Designing a minibinder against MoaE

How does a small protein hold on to a surface that mixes an exposed strand edge, hydrophobic side chains and charges of both signs? That was the problem at this site on molybdenum cofactor biosynthesis protein MoaE.

The target sequence was: MLVRIQEEPIDYNDLIEKMRNESVGAIVSFLGTVRNTSADIRVSGLEYSSYSEMALRMMGEIAGEAVKRFGITDYAIVHRIGRLGLKEDSVAVCVASPHRREGFRACEFIIDSIKEKVPIWKKDIAENGEEKWRN

The 83-residue starting binder was: SREEVIEAARQAAAAIGAELKVEEKSPRVLVLAVEHVETGDAIVATFRIDPDLSEEENDERLQRLLDVIVEYAAKMIEQRRAQ

Modelled complex:
């Protein structure tokens, strides 16, 4: 089980490999990636920031609830902060479970709850270098 | 002090069967990890020193972050044991 807030690129393959074991029949994941548009503005990247203390509390509570509600056996939740370029992964949510149904339900619950509750903000970096904060 | 805050968190991590790992990425950036020795379960965060705050204020910020990391590492460990 892993909860991480980091500046470095996400090593997605490592997250998946660490979840493999004999009792796992499904690994379900979500990757949030940086697109070239944000709120109808063409961007060259994004910058994420957060209060890491509060973000960790909320991510930890969301993860714990996912285990209770769906009975998943493992999870990894990694969110980047700092400057990201186009196509980079900003967030990875990975879940391991015996069967696919609880894995899909838990993964969706985790990412939806993060988007709703966790105080992580993004700043658009326009193609001309102008910067604007947004949710 | 920063060293005293880190050492207290190291002892708190050890008390729950975990290890605190501290990596200095730059003079103002630390990566903090509390990893459960038995399972590899971990809480990890980047800490940035705020240059507009005093050393004492930044030490308090570091302490609060480490307290949360250790708290949620403990909860994670207990949840795995209950399964």
């Amino acid at each position: 089980m892993l909860v991480r807030i980091q500046e470095e690129p996400i090593d997605y393959n490592d997250l998946i490999e660490k979840m493999r074991n004999e009792s796992v029949g499904a690994i379900v994941s979500f990757l949030g990636t940086v697109r070239n548009t944000s709120a109808d503005i063409r961007v060259s990247g994004l910058e994420y920031s957060s209060y890491s203390e509060m973000a960790l509390r909320m991510m930890g509570e969301i993860a714990g609830e996912a285990v209770k509600r769906f009975g998943i056996t493992d999870y990894a939740i990694v969110h980047r902060i700092g400057r990201l370029g186009l196509k980079e992964d900003s967030v990875a949510v990975c879940v391991a479970s015996p069967h696919r149904r609880e894995g899909f339900r838990a993964c969706e619950f985790i990412i939806d709850s993060i988007k709703e509750k966790v105080p992580i903000w993004k700043k658009d970096i326009a193609e001309n270098g102008e910067e604007k904060w947004r949710n | 002090s920063r060293e005293e805050v880190i050492e207290a968190a190291r002892q708190a991590a050890a008390a729950i069967g975990a290890e605190l790992k501290v990596e200095e990425k730059s003079p103002r950036v630390l990566v903090l990890a509390v990893e459960h020795v038995e399972t590899g379960d971990a809480i990890v965060a980047t800490f940035r020193i705020d240059p507009d705050l005093s050393e004492e204020e930044n030490d308090e910020r570091l302490q609060r972050l480490l307290d949360v990391i250790v708290e949620y590492a403990a909860k994670m460990i207990e949840q795995r044991r209950a399964q």

The binder's third strand paired with the target's backbone at Met1, Val3 and Ile5, while its second helix lay along a target helix. None of these binders was made or tested; their structures and binding effects are all predictions. Each variant was built on the best design so far, the template.

The first variant combined Lys25Ile, Arg48Tyr, Arg64Lys and Gln79Val. The three basic residues had formed salt bridges with target Glu8, Glu7 and Glu53, respectively, and Gln79 had touched target Gly64 and Val67. The set greatly weakened predicted binding. No reliable complex emerged, perhaps partly because charge pairs were removed.

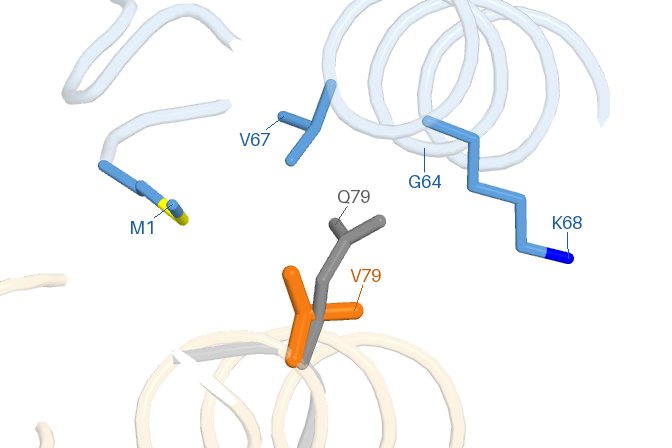
Gln79Val overlaid on the earlier pose near target Gly64 and Val67, with the old side chain gray, the new orange and target residues blue. In every panel, a dashed line is a polar contact in that particular model; the text goes by what most predictions agree on, which may be fewer bonds.

Leu65Asn changed a helix residue that had rested against target Ser52 and Glu53. It was predicted to enhance affinity, and this became the template. The amide hydrogen-bonded to both residues and to the Glu53 backbone, probably suiting this polar spot.

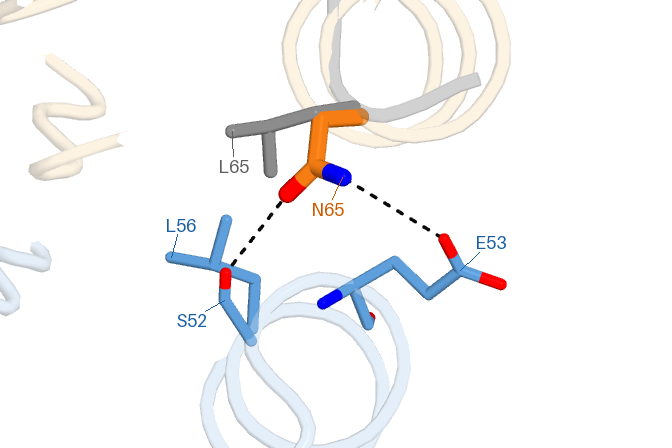
Leu65Asn beside target Ser52, Glu53 and Leu56.

Next came Lys25Tyr, Thr46Arg, Asn65Gln and Tyr72Trp. The old residues had contacted the target around Glu8, Glu7, Ser52 and Glu61, respectively. With these in place, modelled binding was much weaker than the template's. The binder could not be placed confidently; four larger side chains may have crowded the interface.

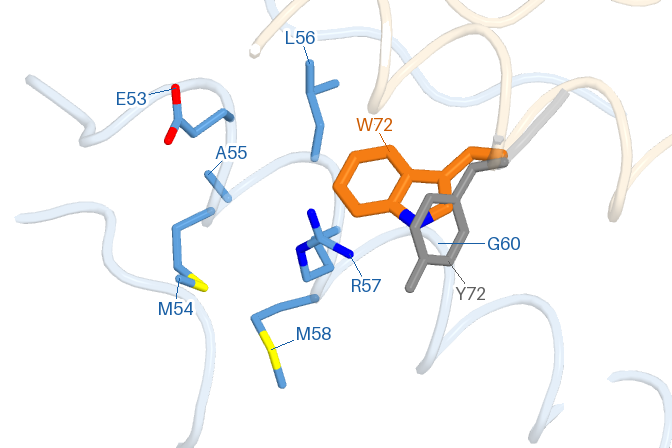
Tyr72Trp overlaid on the earlier pose near target Arg57 and Gly60.

Ala42Gly and Ile43Thr altered the pairing strand, where Ala42 had bonded to the backbone of target Met1 and Val3, and Ile43 had grazed target Val3 and Leu56. The pair severely impaired predicted binding. The backbone bonds survived and Thr43 touched target Leu56, but binder Asn65 lost two hydrogen bonds. Glycine's flexibility may have loosened the strand.

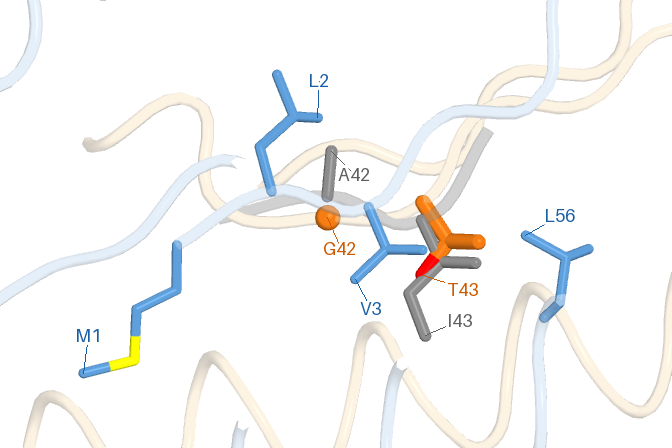
Ala42Gly and Ile43Thr near target Met1, Val3 and Leu56.

Val31Ala, Ala42Val, Val68Leu and Met76Asn followed. Val31 had lacked a steady partner, Ala42 had paired with the target strand, Val68 had touched target Glu53, Leu56 and Arg57, and Met76 had met target Met1 and Tyr75. Computed affinity turned out far lower, with no dependable binding geometry. Disturbed hydrophobic packing was one plausible cause.

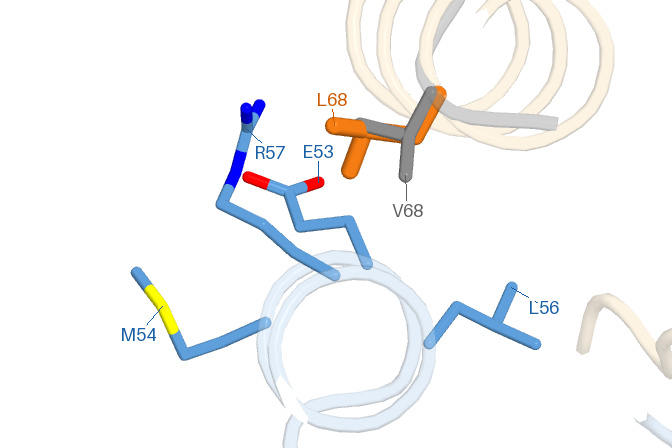
Val68Leu overlaid on the earlier pose near target Glu53, Leu56 and Arg57.

Another variant carried Ile43Ser, Val44Glu, Lys75Asn and Gln79Tyr. In that order, the old side chains had brushed target Val3 and Leu56, touched Arg4, paired with Glu61, and met Gly64 and Val67. It ended up a much weaker binder in the prediction. Glu44 gained a salt bridge to target Arg4 and Tyr79 reached target Met1, apparently too little to offset losses that included the Glu61 bridge.

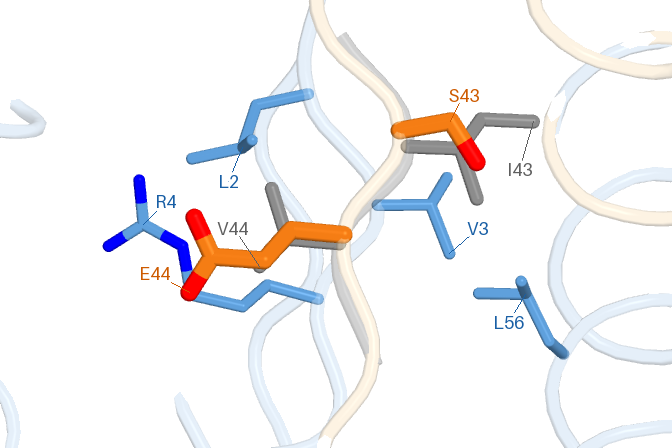
Val44Glu and Ile43Ser near target Val3, Arg4 and Leu56.

Thr46Asp and Tyr72Glu came together. Thr46 had bonded to target Ile5 and touched Glu7 and Ile81; Tyr72 had lain against target Arg57, Gly60 and Glu61. The pair strengthened predicted binding and was carried forward. Asp46 added contact with target Gln6 and a hydrogen bond to the Glu7 backbone, despite the nearby like charge. Glu72 stayed against target Arg57, whose positive charge may have suited it. Either substitution could have supplied the gain.

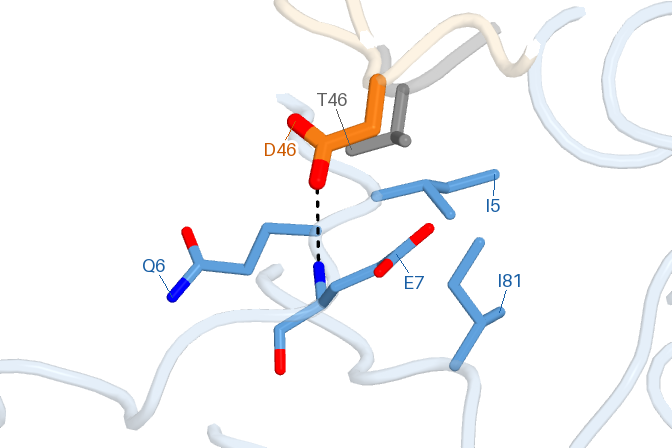
Thr46Asp beside target Ile5, Gln6 and Glu7.

Asp46Trp then replaced that hydrogen-bonding aspartate. It was predicted to reduce affinity. Tryptophan kept the strand pairing and spread over target Gln6, Glu7 and Glu8, but lost the bond to the Glu7 backbone, suggesting that this bond mattered more than added surface.

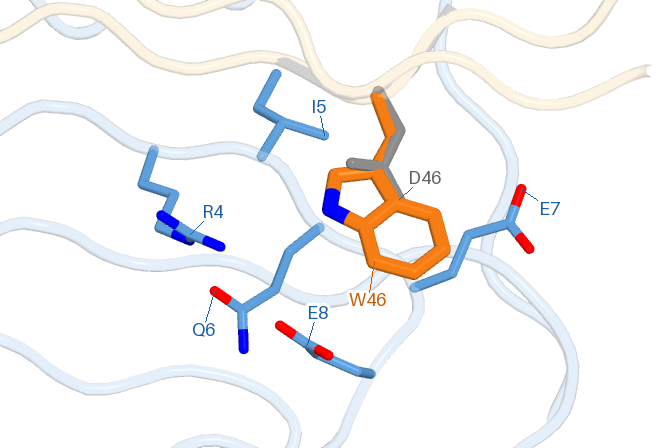
Asp46Trp beside target Gln6, Glu7 and Glu8.

Ala42Asn, Asn65Leu, Ile69Leu and Glu72Asp changed one strand-pairing residue and three helix residues facing target Ser52, Leu56 and Arg57. With these in place, computed binding was far weaker. The pairing held, but Leu65 lost the hydrogen bonds and the shorter Asp72 scarcely reached target Arg57, possibly loosening the helix's grip.

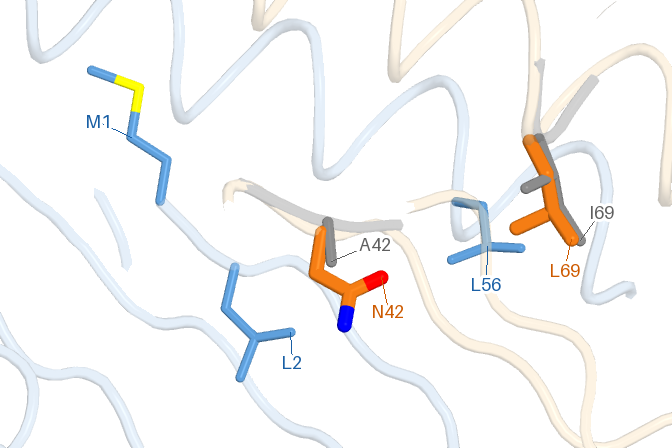
Ala42Asn and Ile69Leu near target Met1, Leu2 and Leu56.

Ala42Ile and Arg48Lys altered the same pairing alanine and the arginine bridging to target Glu7. Together they sharply impaired modelled binding. Ile42 gained contact with target Leu2, but Lys48 found no steady partner, so lysine may have lacked arginine's reach.

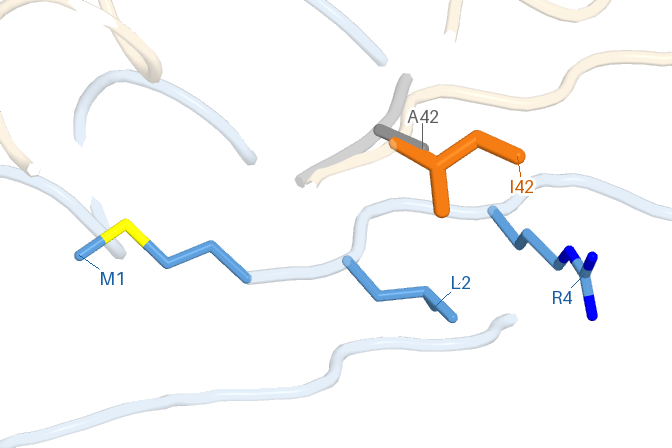
Ala42Ile beside target Met1, Leu2 and Arg4.

Lys25Ile and Asn65Val replaced a salt-bridge partner of target Glu8 and a hydrogen-bond partner of target Ser52 and Glu53. Predicted affinity came out lower. Ile25 made no lasting contact and Val65 merely leaned on target Glu53, so the lost polar interactions were the likely cost.

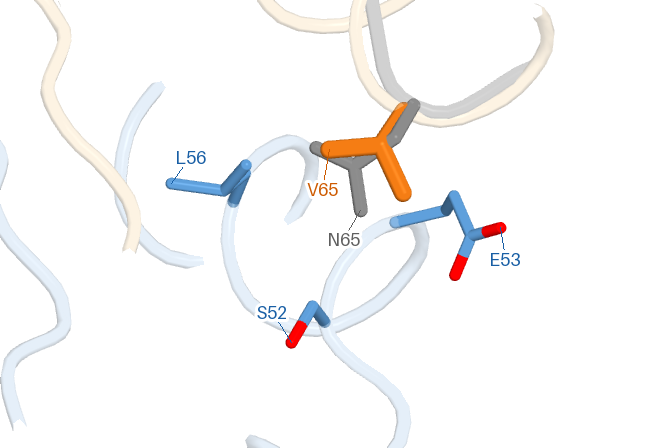
Asn65Val beside target Ser52, Glu53 and Leu56.

Lys25Leu, Asp46Ser, Arg64Met and Val68Leu came next. The first two positions had engaged target Glu8 and Glu7, and the others had both contacted target Glu53. The result was expected to be a much weaker binder. No trustworthy arrangement was found, perhaps because two salt-bridging charges were gone.

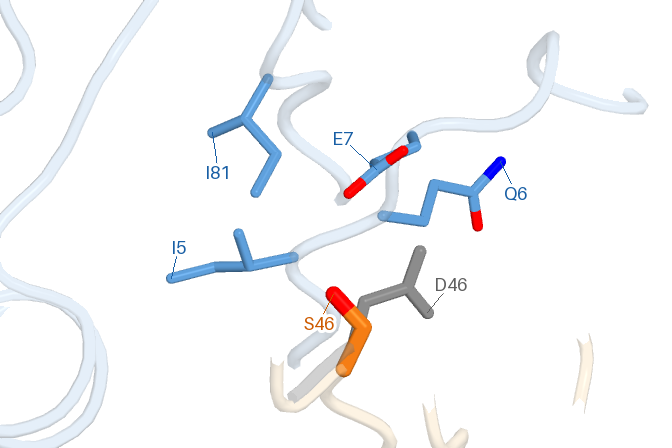
Asp46Ser overlaid on the earlier pose near target Ile5, Gln6 and Glu7.

Lys25Arg, Asn65Leu, Gln79Leu and Arg81Ala were then combined. Lys25 had paired with target Glu8, Asn65 with target Ser52 and Glu53, and Gln79 had met target Gly64 and Val67; Arg81 had no steady contact. The set strengthened predicted binding and gave the new template. Arg25 kept the salt bridge, Leu65 rested against its original partners, and Leu79 touched target Met1 and Val67, although binder Arg64 lost its bridge. Hydrophobic packing by Leu79 may have helped, but no substitution could be credited alone.

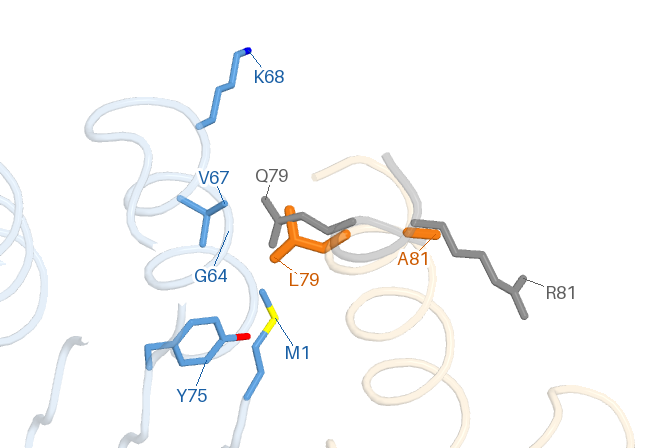
Gln79Leu and Arg81Ala with target Met1, Gly64 and Val67.

Val29Lys, Val44Glu, Arg48Tyr and Gln83Met followed. Val29 had grazed target Glu7 and Arg48 had bridged to it, while Val44 had touched target Arg4 and Gln83 had bonded to target Ile72. With these in place, modelled binding was about the same, and the template stayed. Lys29 and Glu44 bridged to target Glu7 and Arg4, Tyr48 hydrogen-bonded to target Glu7, and Met83 met target Val67 and Thr73. Gains and losses seemingly cancelled.

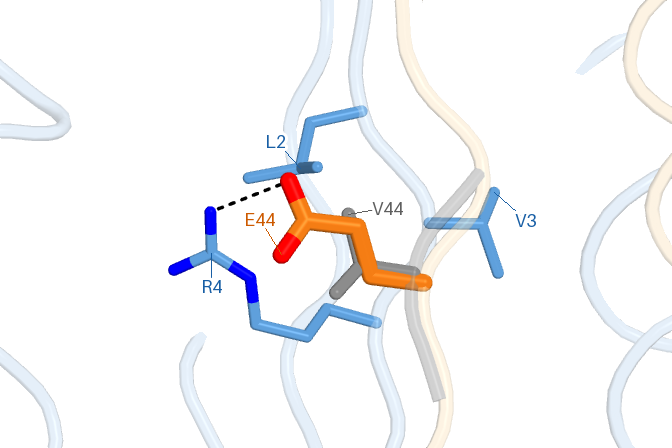
Val44Glu, within the combined variant, beside target Leu2, Val3 and Arg4.

Val44Glu was also tried alone, replacing the valine against target Arg4. It did not appreciably move predicted binding and was not kept. Glutamate preserved the strand pairing, touched target Leu2 and bridged to Arg4, perhaps only repaying the cost of shedding water.

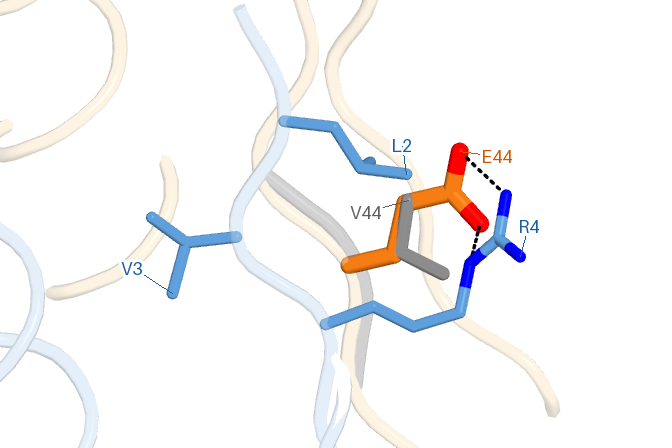
Val44Glu alone beside target Leu2, Val3 and Arg4.

Asp46Asn and Leu79Phe changed the aspartate bonded to target Glu7 and the leucine against target Met1 and Val67. Computed affinity turned out far lower. Without a credible complex, contacts could not explain the drop.

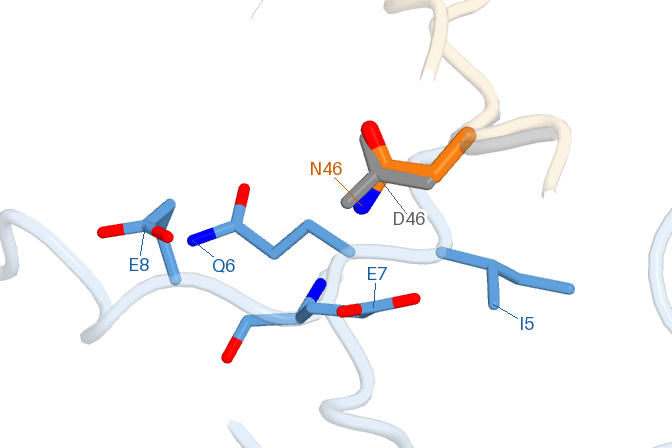
Asp46Asn overlaid on the earlier pose near target Ile5, Gln6 and Glu7.

Ala42Glu and Arg48Phe replaced the strand-pairing alanine and the arginine bridging to target Glu7. The variant was predicted to bind much like the template, which was retained. Glu42 bridged to target Arg4, and Phe48 lay against target Glu7 and Ile81, plausibly compensating for the lost charge pair.

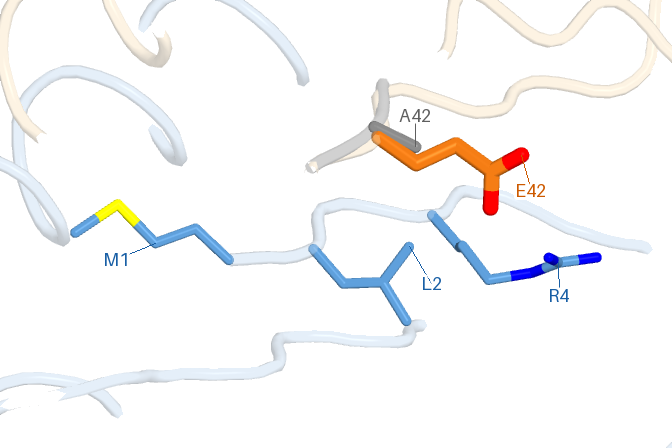
Ala42Glu beside target Met1, Leu2 and Arg4.

The best design was therefore the thirteenth variant, predicted to bind far better than the start, with a confidently modelled interface. It carried Lys25Arg, Thr46Asp, Tyr72Glu, Gln79Leu and Arg81Ala, with position 65 back at leucine.

Its sequence was: SREEVIEAARQAAAAIGAELKVEERSPRVLVLAVEHVETGDAIVADFRIDPDLSEEENDERLQRLLDVIVEEAAKMIELRAAQ

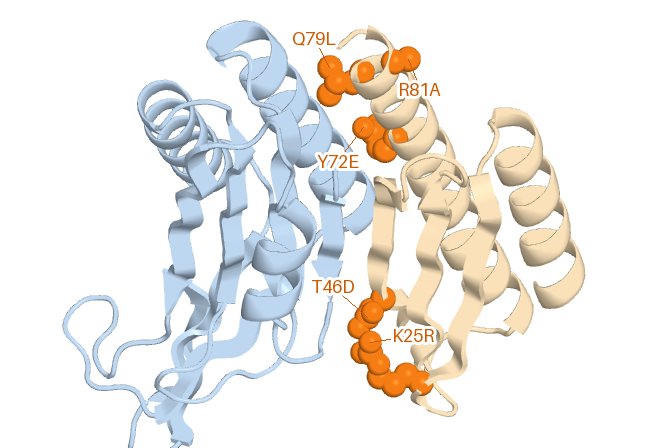
The final complex, with the target pale blue, the binder pale orange and side chains that differ from the start as orange spheres.

What did this target want? The predictions favored a binder strand pairing through positions 42, 44 and 46, with Ile43 against target Val3 and Leu56, aspartate at 46 bonding to the target's Glu7 backbone, and a positive residue at 25 facing target Glu8. Arginine at 48 suited target Glu7, though aromatic replacements were tolerated alongside other changes. On the binder helix, they favored hydrophobic Val68, Met76 and Leu79, glutamates at 71 and 72 near target Arg57, and Arg80 opposite target Asp74. Position 65 accommodated leucine, although asparagine did better in the only isolated comparison.

The predictions argued against tryptophan at 46 and, less certainly because these substitutions came in groups, against uncharged residues at 25 and small polar ones at 43. An extra salt bridge to target Arg4 brought no predicted gain by itself.